Side-chain swaps in a minibinder against a Glycomyces WXG100 protein

An asparagine stood out on the helical face of the target, a WXG100 family type VII secretion target from Glycomyces, because both contact helices of a 90-residue minibinder hydrogen-bonded to it. All structures and binding outcomes here were computed, and none was measured.

Target sequence: MASTAEIKAQIQSAIEQVNEAAASLGNAQSQTDTAIGTGAGATQETSSSLPGEALGQWQQAKERLEEALNLYQAGAETFEQYINTI

Starting binder: SDDDDEDAERQFRQMKKIHTNAVRNVYRRYQIALDDDDVSEEAVEELRRRYGKRLTQLVDQQRQYYAQQGNEEAAEAFRKELEKIREMFR

Structure prediction before any mutation:
Amino acid sequence: MASTAEIKAQIQSAIEQVNEAAASLGNAQSQTDTAIGTGAGATQETSSSLPGEALGQWQQAKERLEEALNLYQAGAETFEQYINTI
Amino acid sequence: SDDDDEDAERQFRQMKKIHTNAVRNVYRRYQIALDDDDVSEEAVEELRRRYGKRLTQLVDQQRQYYAQQGNEEAAEAFRKELEKIREMFR
């Protein structure tokens, strides 16, 4: 049977893993924003609708990444709260 | 336009907090290894190099992004974080 100290240590390790994942994901979001800007700059003079569609899809990806970042932070905070109750 | 400025500031604070937490986590893990008599000096040195390199790459990407955006204040904040990483893992 795992002790409370062992359980807390395992949860802290998971929080650390998620915090590092969140930093990597935040970097991906910033790269996505850079890509959107590059793509928009490259296609200012087109009559095609395809660039707008692609940029819209990448904007959706950026929004999903923001949602995931918020959940990573919320989950870590919730586990920190739980640790304080045991 | 006021809404756009507020959104940009909120996004910067979120990114700064996320990266600062990651740096703190890795530094704590390094400190634990430093204090462990069973961890060799060679192992501590490898952790120092690996952790310092990983965190530098992670934070410098944000500095570059904000510099490209023309947000000098945000870029400077991440540059200062890079200085802290250098001192932490010297």
């Amino acid at each position: 049977m795992a002790s409370t100290a062992e359980i807390k240590a395992q949860i802290q390790s998971a929080i650390e893993q998620v915090n590092e994942a969140a930093a990597s994901l935040g970097n991906a979001q910033s790269q996505t924003d850079t890509a959107i800007g590059t793509g928009a700059g490259a296609t200012q003079e087109t009559s095609s609708s395809l660039p707008g569609e692609a940029l819209g899809q990448w904007q959706q990806a950026k929004e999903r990444l923001e949602e995931a970042l918020n959940l990573y932070q919320a989950g870590a905070e919730t586990f920190e709260q739980y640790i304080n109750t045991i | 336009s006021d809404d756009d400025d507020e959104d940009a500031e909120r996004q910067f604070r979120q990114m700064k907090k996320i990266h600062t937490n990651a740096v703190r986590n890795v530094y704590r893990r390094y400190q634990i290894a430093l204090d462990d008599d069973d961890v060799s000096e060679e192992a501590v040195e490898e952790l120092r190099r690996r952790y310092g390199k990983r965190l530098t790459q992670l934070v410098d990407q944000q500095r570059q992004y904000y510099a490209q955006q023309g947000n000098e204040e945000a870029a400077e904040a991440f540059r200062k974080e890079l200085e802290k990483i250098r001192e932490m893992f010297r």

That asparagine, Asn27, lay beside the target's small residues Ala22, Ala23 and Gly26, with acidic Glu16 and Glu20 toward one end of the site and Asp33 toward the other. The binder's first helix also reached across to target Asn70, Gln73 and Glu77. Each candidate carried swaps in the binder and was compared with its parent, the incumbent, meaning the best design so far.

Leu58Gly/Tyr65Arg was predicted to be strongly unfavorable. On the binder's second helix, Leu58 had rested against target Ala23, while Tyr65 lay over target Ser30 and hydrogen-bonded to Asp33. The candidate could not be placed reliably. Lost packing is a plausible cause, though the swaps were not separated.

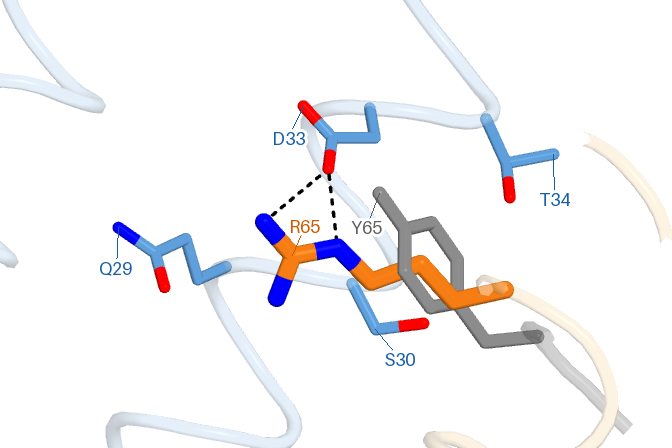
Tyr65Arg is shown near target Ser30 and Asp33, with the old side chain gray, the new one orange and target residues blue. Only one of the repeated predictions is pictured each time, with dashes for its possible hydrogen bonds; the description keeps to bonds found in a majority of the models.

Asn25Lys seemed to hurt predicted binding badly. Asn25, on the first helix, had leaned on target Glu16, and the lysine version found no dependable docking. A positive charge might suit that acid, so I suspect the difficulty was fitting so long a side chain.

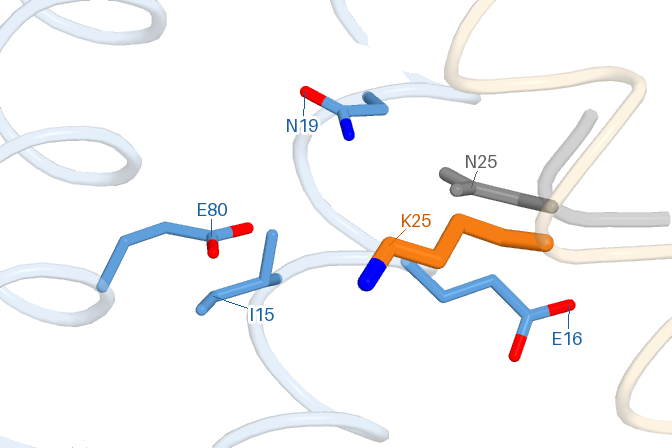
Asn25Lys is shown with target Ile15, Glu16, Asn19 and Glu80.

With His19Phe/Arg29Tyr, the binder was expected to hold the target less tightly. On the first helix, His19 had hydrogen-bonded to target Asn27, and Arg29 had formed salt bridges with target Glu16 and Glu20. The new arrangement was uncertain, but phenylalanine lacks the polar atoms and tyrosine the charge to keep those interactions.

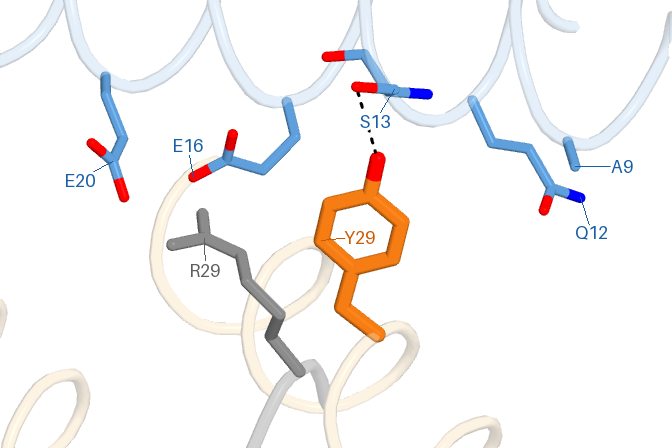
Arg29Tyr is shown with target Ser13, Glu16 and Glu20.

Arg28Asn/Gln62Thr was computed to be very unfavorable. Binder Arg28 had paired with target Glu16, and Gln62, on the second helix, had hydrogen-bonded to target Asn27 and Ser30. No trustworthy complex emerged. Both replacements are shorter, and either may have fallen short of its partners.

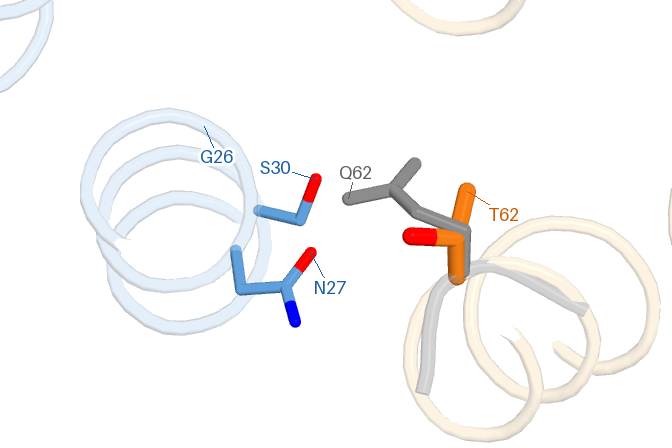
Gln62Thr is overlaid on the incumbent's pose beside target Gly26, Asn27 and Ser30.

Ala22Gly seemed to weaken modelled binding. The binder's Ala22 had only grazed target Asn19, Glu20 and Ala23, and the candidate's placement was unclear, so contacts explain little. Glycine may have loosened the first helix.

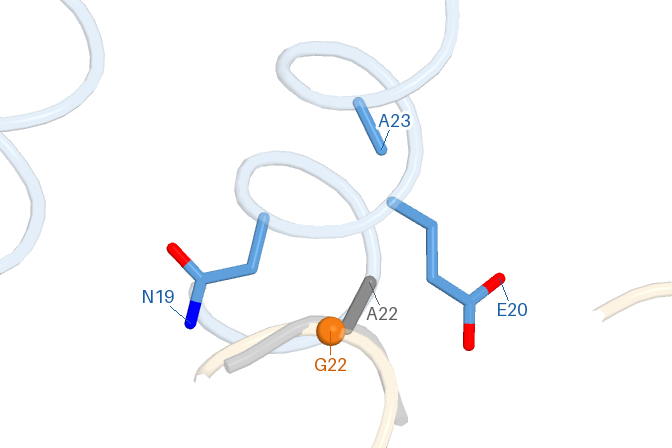
Ala22Gly is shown facing target Asn19, Glu20 and Ala23.

With Asn25Ser, the binder was predicted to bind more tightly, and this candidate became the incumbent. Serine kept the contact with target Glu16 and added a hydrogen bond to target Asn19. Taken with the lysine result, that suggests a close-fitting spot suited to a short polar group.

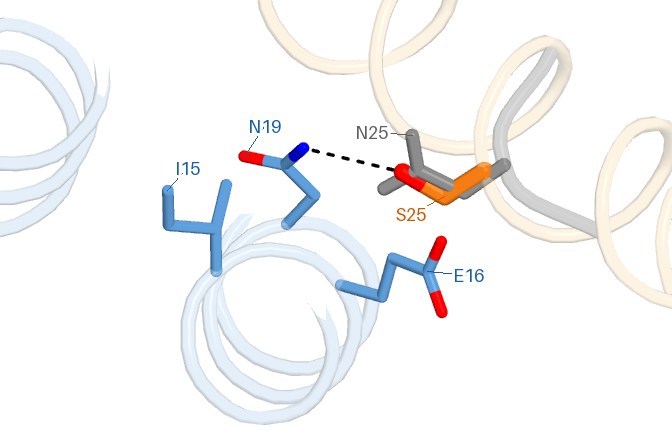
Asn25Ser is shown with target Ile15, Glu16 and Asn19.

Gln69Phe came out strongly unfavorable in the prediction. Binder Gln69, on the second helix, had scarcely reached target Asp33, yet the candidate had no reliable binding geometry. So faint a contact does not explain the loss, though a rigid aromatic ring may suit this polar edge poorly.

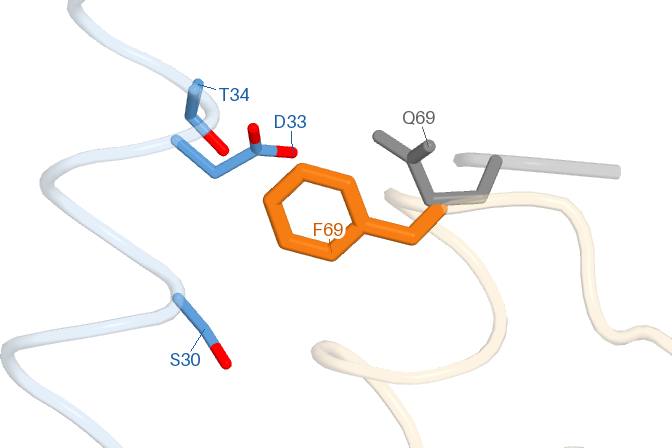
Gln69Phe is overlaid on the incumbent's pose beside target Ser30, Asp33 and Thr34.

His19Arg looked very damaging to computed binding. The histidine had sat against target Ala23 while hydrogen-bonding to Asn27, and arginine left the docking unresolved. As phenylalanine had also appeared in a losing candidate, the position may need something both compact and polar.

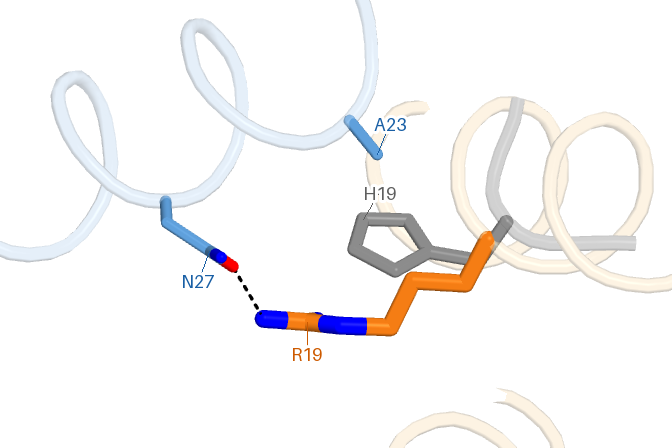
His19Arg is shown with target Ala23 and Asn27.

With Gln69Arg, the binder was expected to bind far less tightly. Glutamine's glancing contact with target Asp33 gave way to a complex too uncertain to interpret. The cause was unclear, but a nearby acid was evidently not enough to make arginine useful.

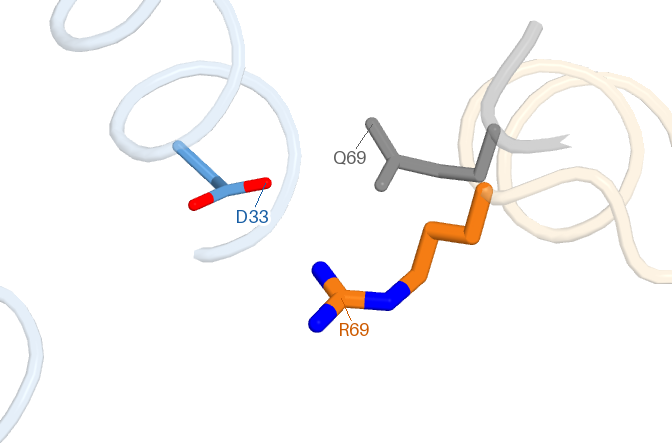
Gln69Arg is overlaid on the incumbent's pose beside target Asp33.

Leu58Tyr was modelled as unfavorable. Tyrosine preserved the packing against target Ala23 and the backbone hydrogen bond with Asn27, and also reached target Glu20. Those contacts do not account for the decline. Perhaps the ring crowded a space that leucine already filled well.

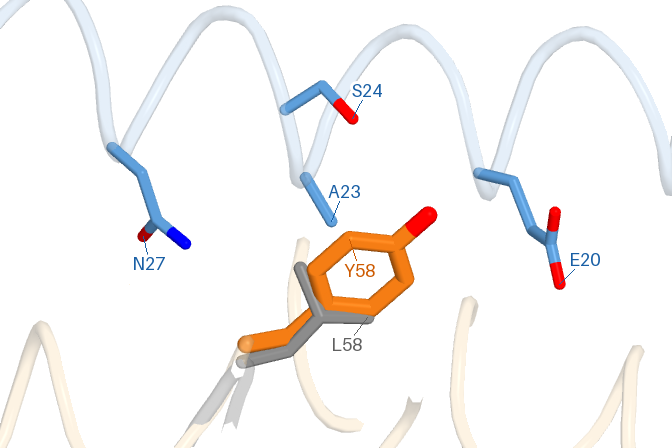
Leu58Tyr is shown with target Glu20, Ala23, Ser24 and Asn27.

With Val26Ile/Gln69Met, predicted binding was about as tight as before, and the incumbent stayed. On the first helix, isoleucine met target Glu20 as valine had, while methionine, like glutamine, only brushed target Asp33. Unless the effects cancelled, binder position 69 seemed to tolerate a flexible, uncharged chain.

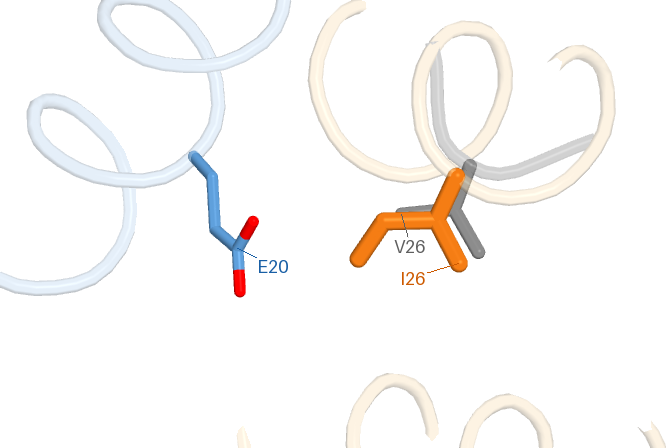
Val26Ile is shown beside target Glu20.

Ala22Gly/Gln61His was unfavorable by computation. Glycine lost the faint touch on target Ala23. On the second helix, histidine still lay against target Asn27 but hydrogen-bonded to Gln31 instead, and binder Arg28 gained packing against target Glu16. Glycine had already fared poorly alone, so this pair could not establish histidine's share.

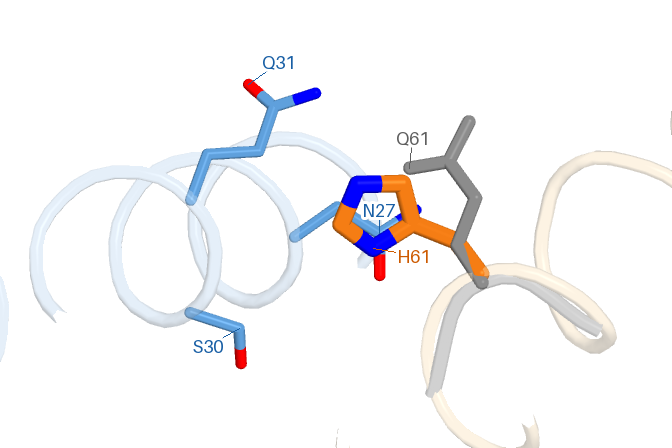
Gln61His is shown with target Asn27, Ser30 and Gln31.

Val26Ser seemed to help predicted binding and was carried forward alongside Ser25. Serine gave up valine's packing against target Glu20 and only skimmed Glu16. Elsewhere, binder Asn21 gained a backbone hydrogen bond with target Asn19, binder Ala22 settled against that same residue, and binder Arg28 formed a salt bridge with target Glu80. I infer that the smaller, polar side chain let the helix seat better.

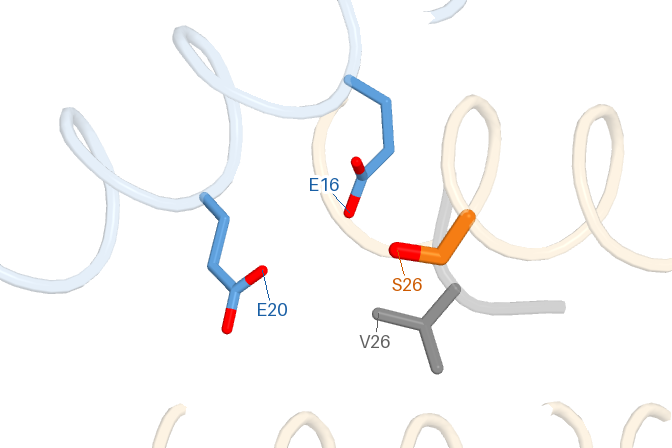
Val26Ser is shown with target Glu16 and Glu20.

With Gln11Arg/Tyr51Lys, the binder was computed to bind more tightly, and both swaps entered the incumbent. On the first helix, Gln11 had lacked a steady partner, and arginine just reached target Glu66. On the second, lysine turned tyrosine's packing against target Glu16 into a salt bridge. Binder Ser26 now pressed against Glu16 and hydrogen-bonded to it, and Arg29 met target Ser13, although Arg28 lost a hydrogen bond to target Gln12. Better charge matching is a likely reason, but neither swap was tested alone.

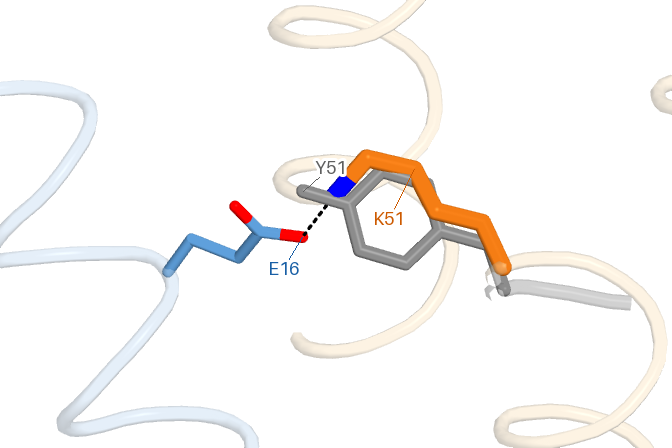
Tyr51Lys is shown beside target Glu16.

Ala22Val/Glu72Ala was predicted to be unfavorable. Valine extended alanine's contact with target Asn19 to Glu20 and Ala23, and binder Arg28 regained its hydrogen bond to target Gln12. Position 72, on the binder's third helix, had no lasting target contact in either form. Valine may have fitted the helix or the gap poorly, or losing the glutamate may have affected the binder itself.

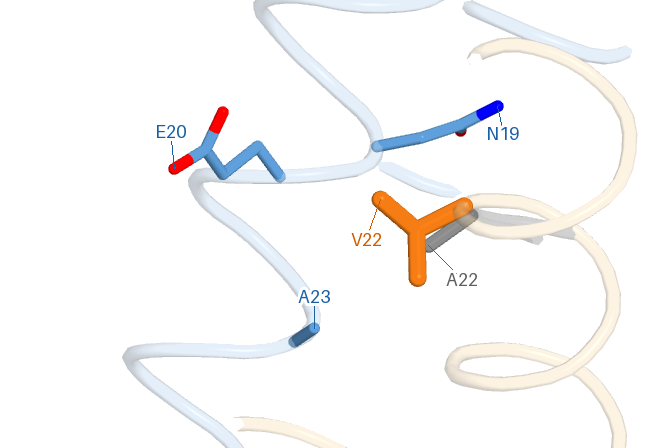
Ala22Val is shown facing target Asn19, Glu20 and Ala23.

Gln61His, now alone, seemed to hurt modelled binding severely. Glutamine had both lain against target Asn27 and hydrogen-bonded to it, and this candidate could not be docked with confidence. The earlier histidine candidate had lost that bond, which suggests that the flexible amide served Asn27 better than a ring could.

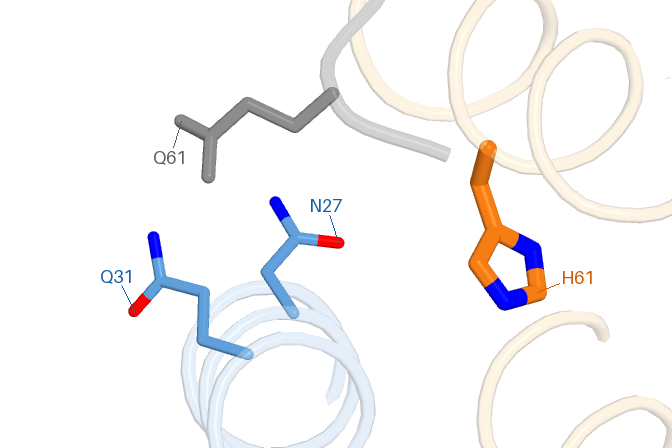
Gln61His is overlaid on the incumbent's pose beside target Asn27 and Gln31.

With Gln14Lys, the binder was expected to bind about as tightly, so the swap was not kept. On the first helix, Gln14 had hydrogen-bonded to target Asn70 and Gln73. Lysine retained the Asn70 bond, merely rested against Gln73 and added a salt bridge to target Glu66, apparently an even trade.

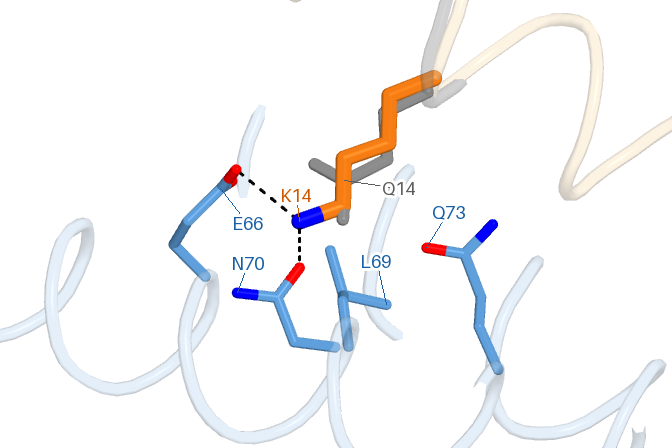
Gln14Lys is shown with target Glu66, Leu69, Asn70 and Gln73.

The best design overall carried Gln11Arg/Asn25Ser/Val26Ser/Tyr51Lys. Its predicted binding was far better than that of the starting binder, and its interface was modelled with confidence.

Final binder: SDDDDEDAERRFRQMKKIHTNAVRSSYRRYQIALDDDDVSEEAVEELRRRKGKRLTQLVDQQRQYYAQQGNEEAAEAFRKELEKIREMFR

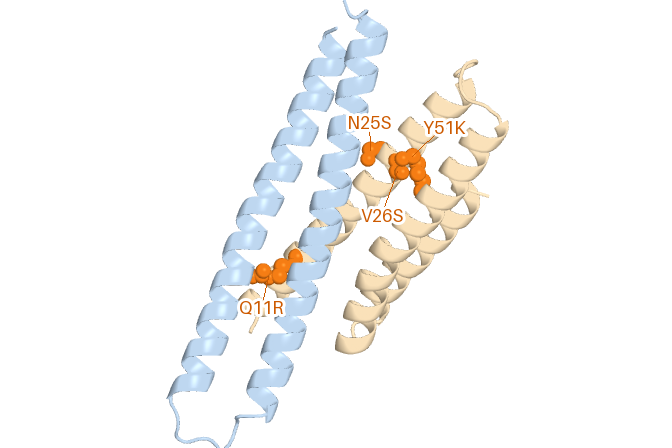
The final complex is shown with the target pale blue, the binder pale orange and the side chains that differ from the start as orange spheres.

For this target, the predictions favor positive charges around the acidic end of the site: binder Arg29 and Lys51 at target Glu16, Arg54 at target Glu20, and Arg28 at target Glu80. Where the first helix passes target Glu16 and Asn19, they favor small side chains, with alanine at binder position 22 and serines at 25 and 26.

In the middle, they favor keeping binder His19, Gln61 and Gln62 as hydrogen-bond partners for target Asn27, with Leu58 against target Ala23 and Tyr65 reaching target Asp33, although Gln62 and Tyr65 were changed only in pairs. Binder Met15 and Ile18 covered the target's small residues, and Arg10 and Lys17 paired with target Glu66 and Glu77, respectively, but these were never varied. Binder position 14 accepted glutamine or lysine.

In the binder, the predictions argue against glycine at 22, lysine at 25, arginine at 19, tyrosine at 58, histidine at 61, and phenylalanine or arginine at 69. Extra bulk or a charge near an acid was no guarantee of better predicted binding, which seemed to depend on letting the helices sit close while preserving the hydrogen bonds to target Asn27.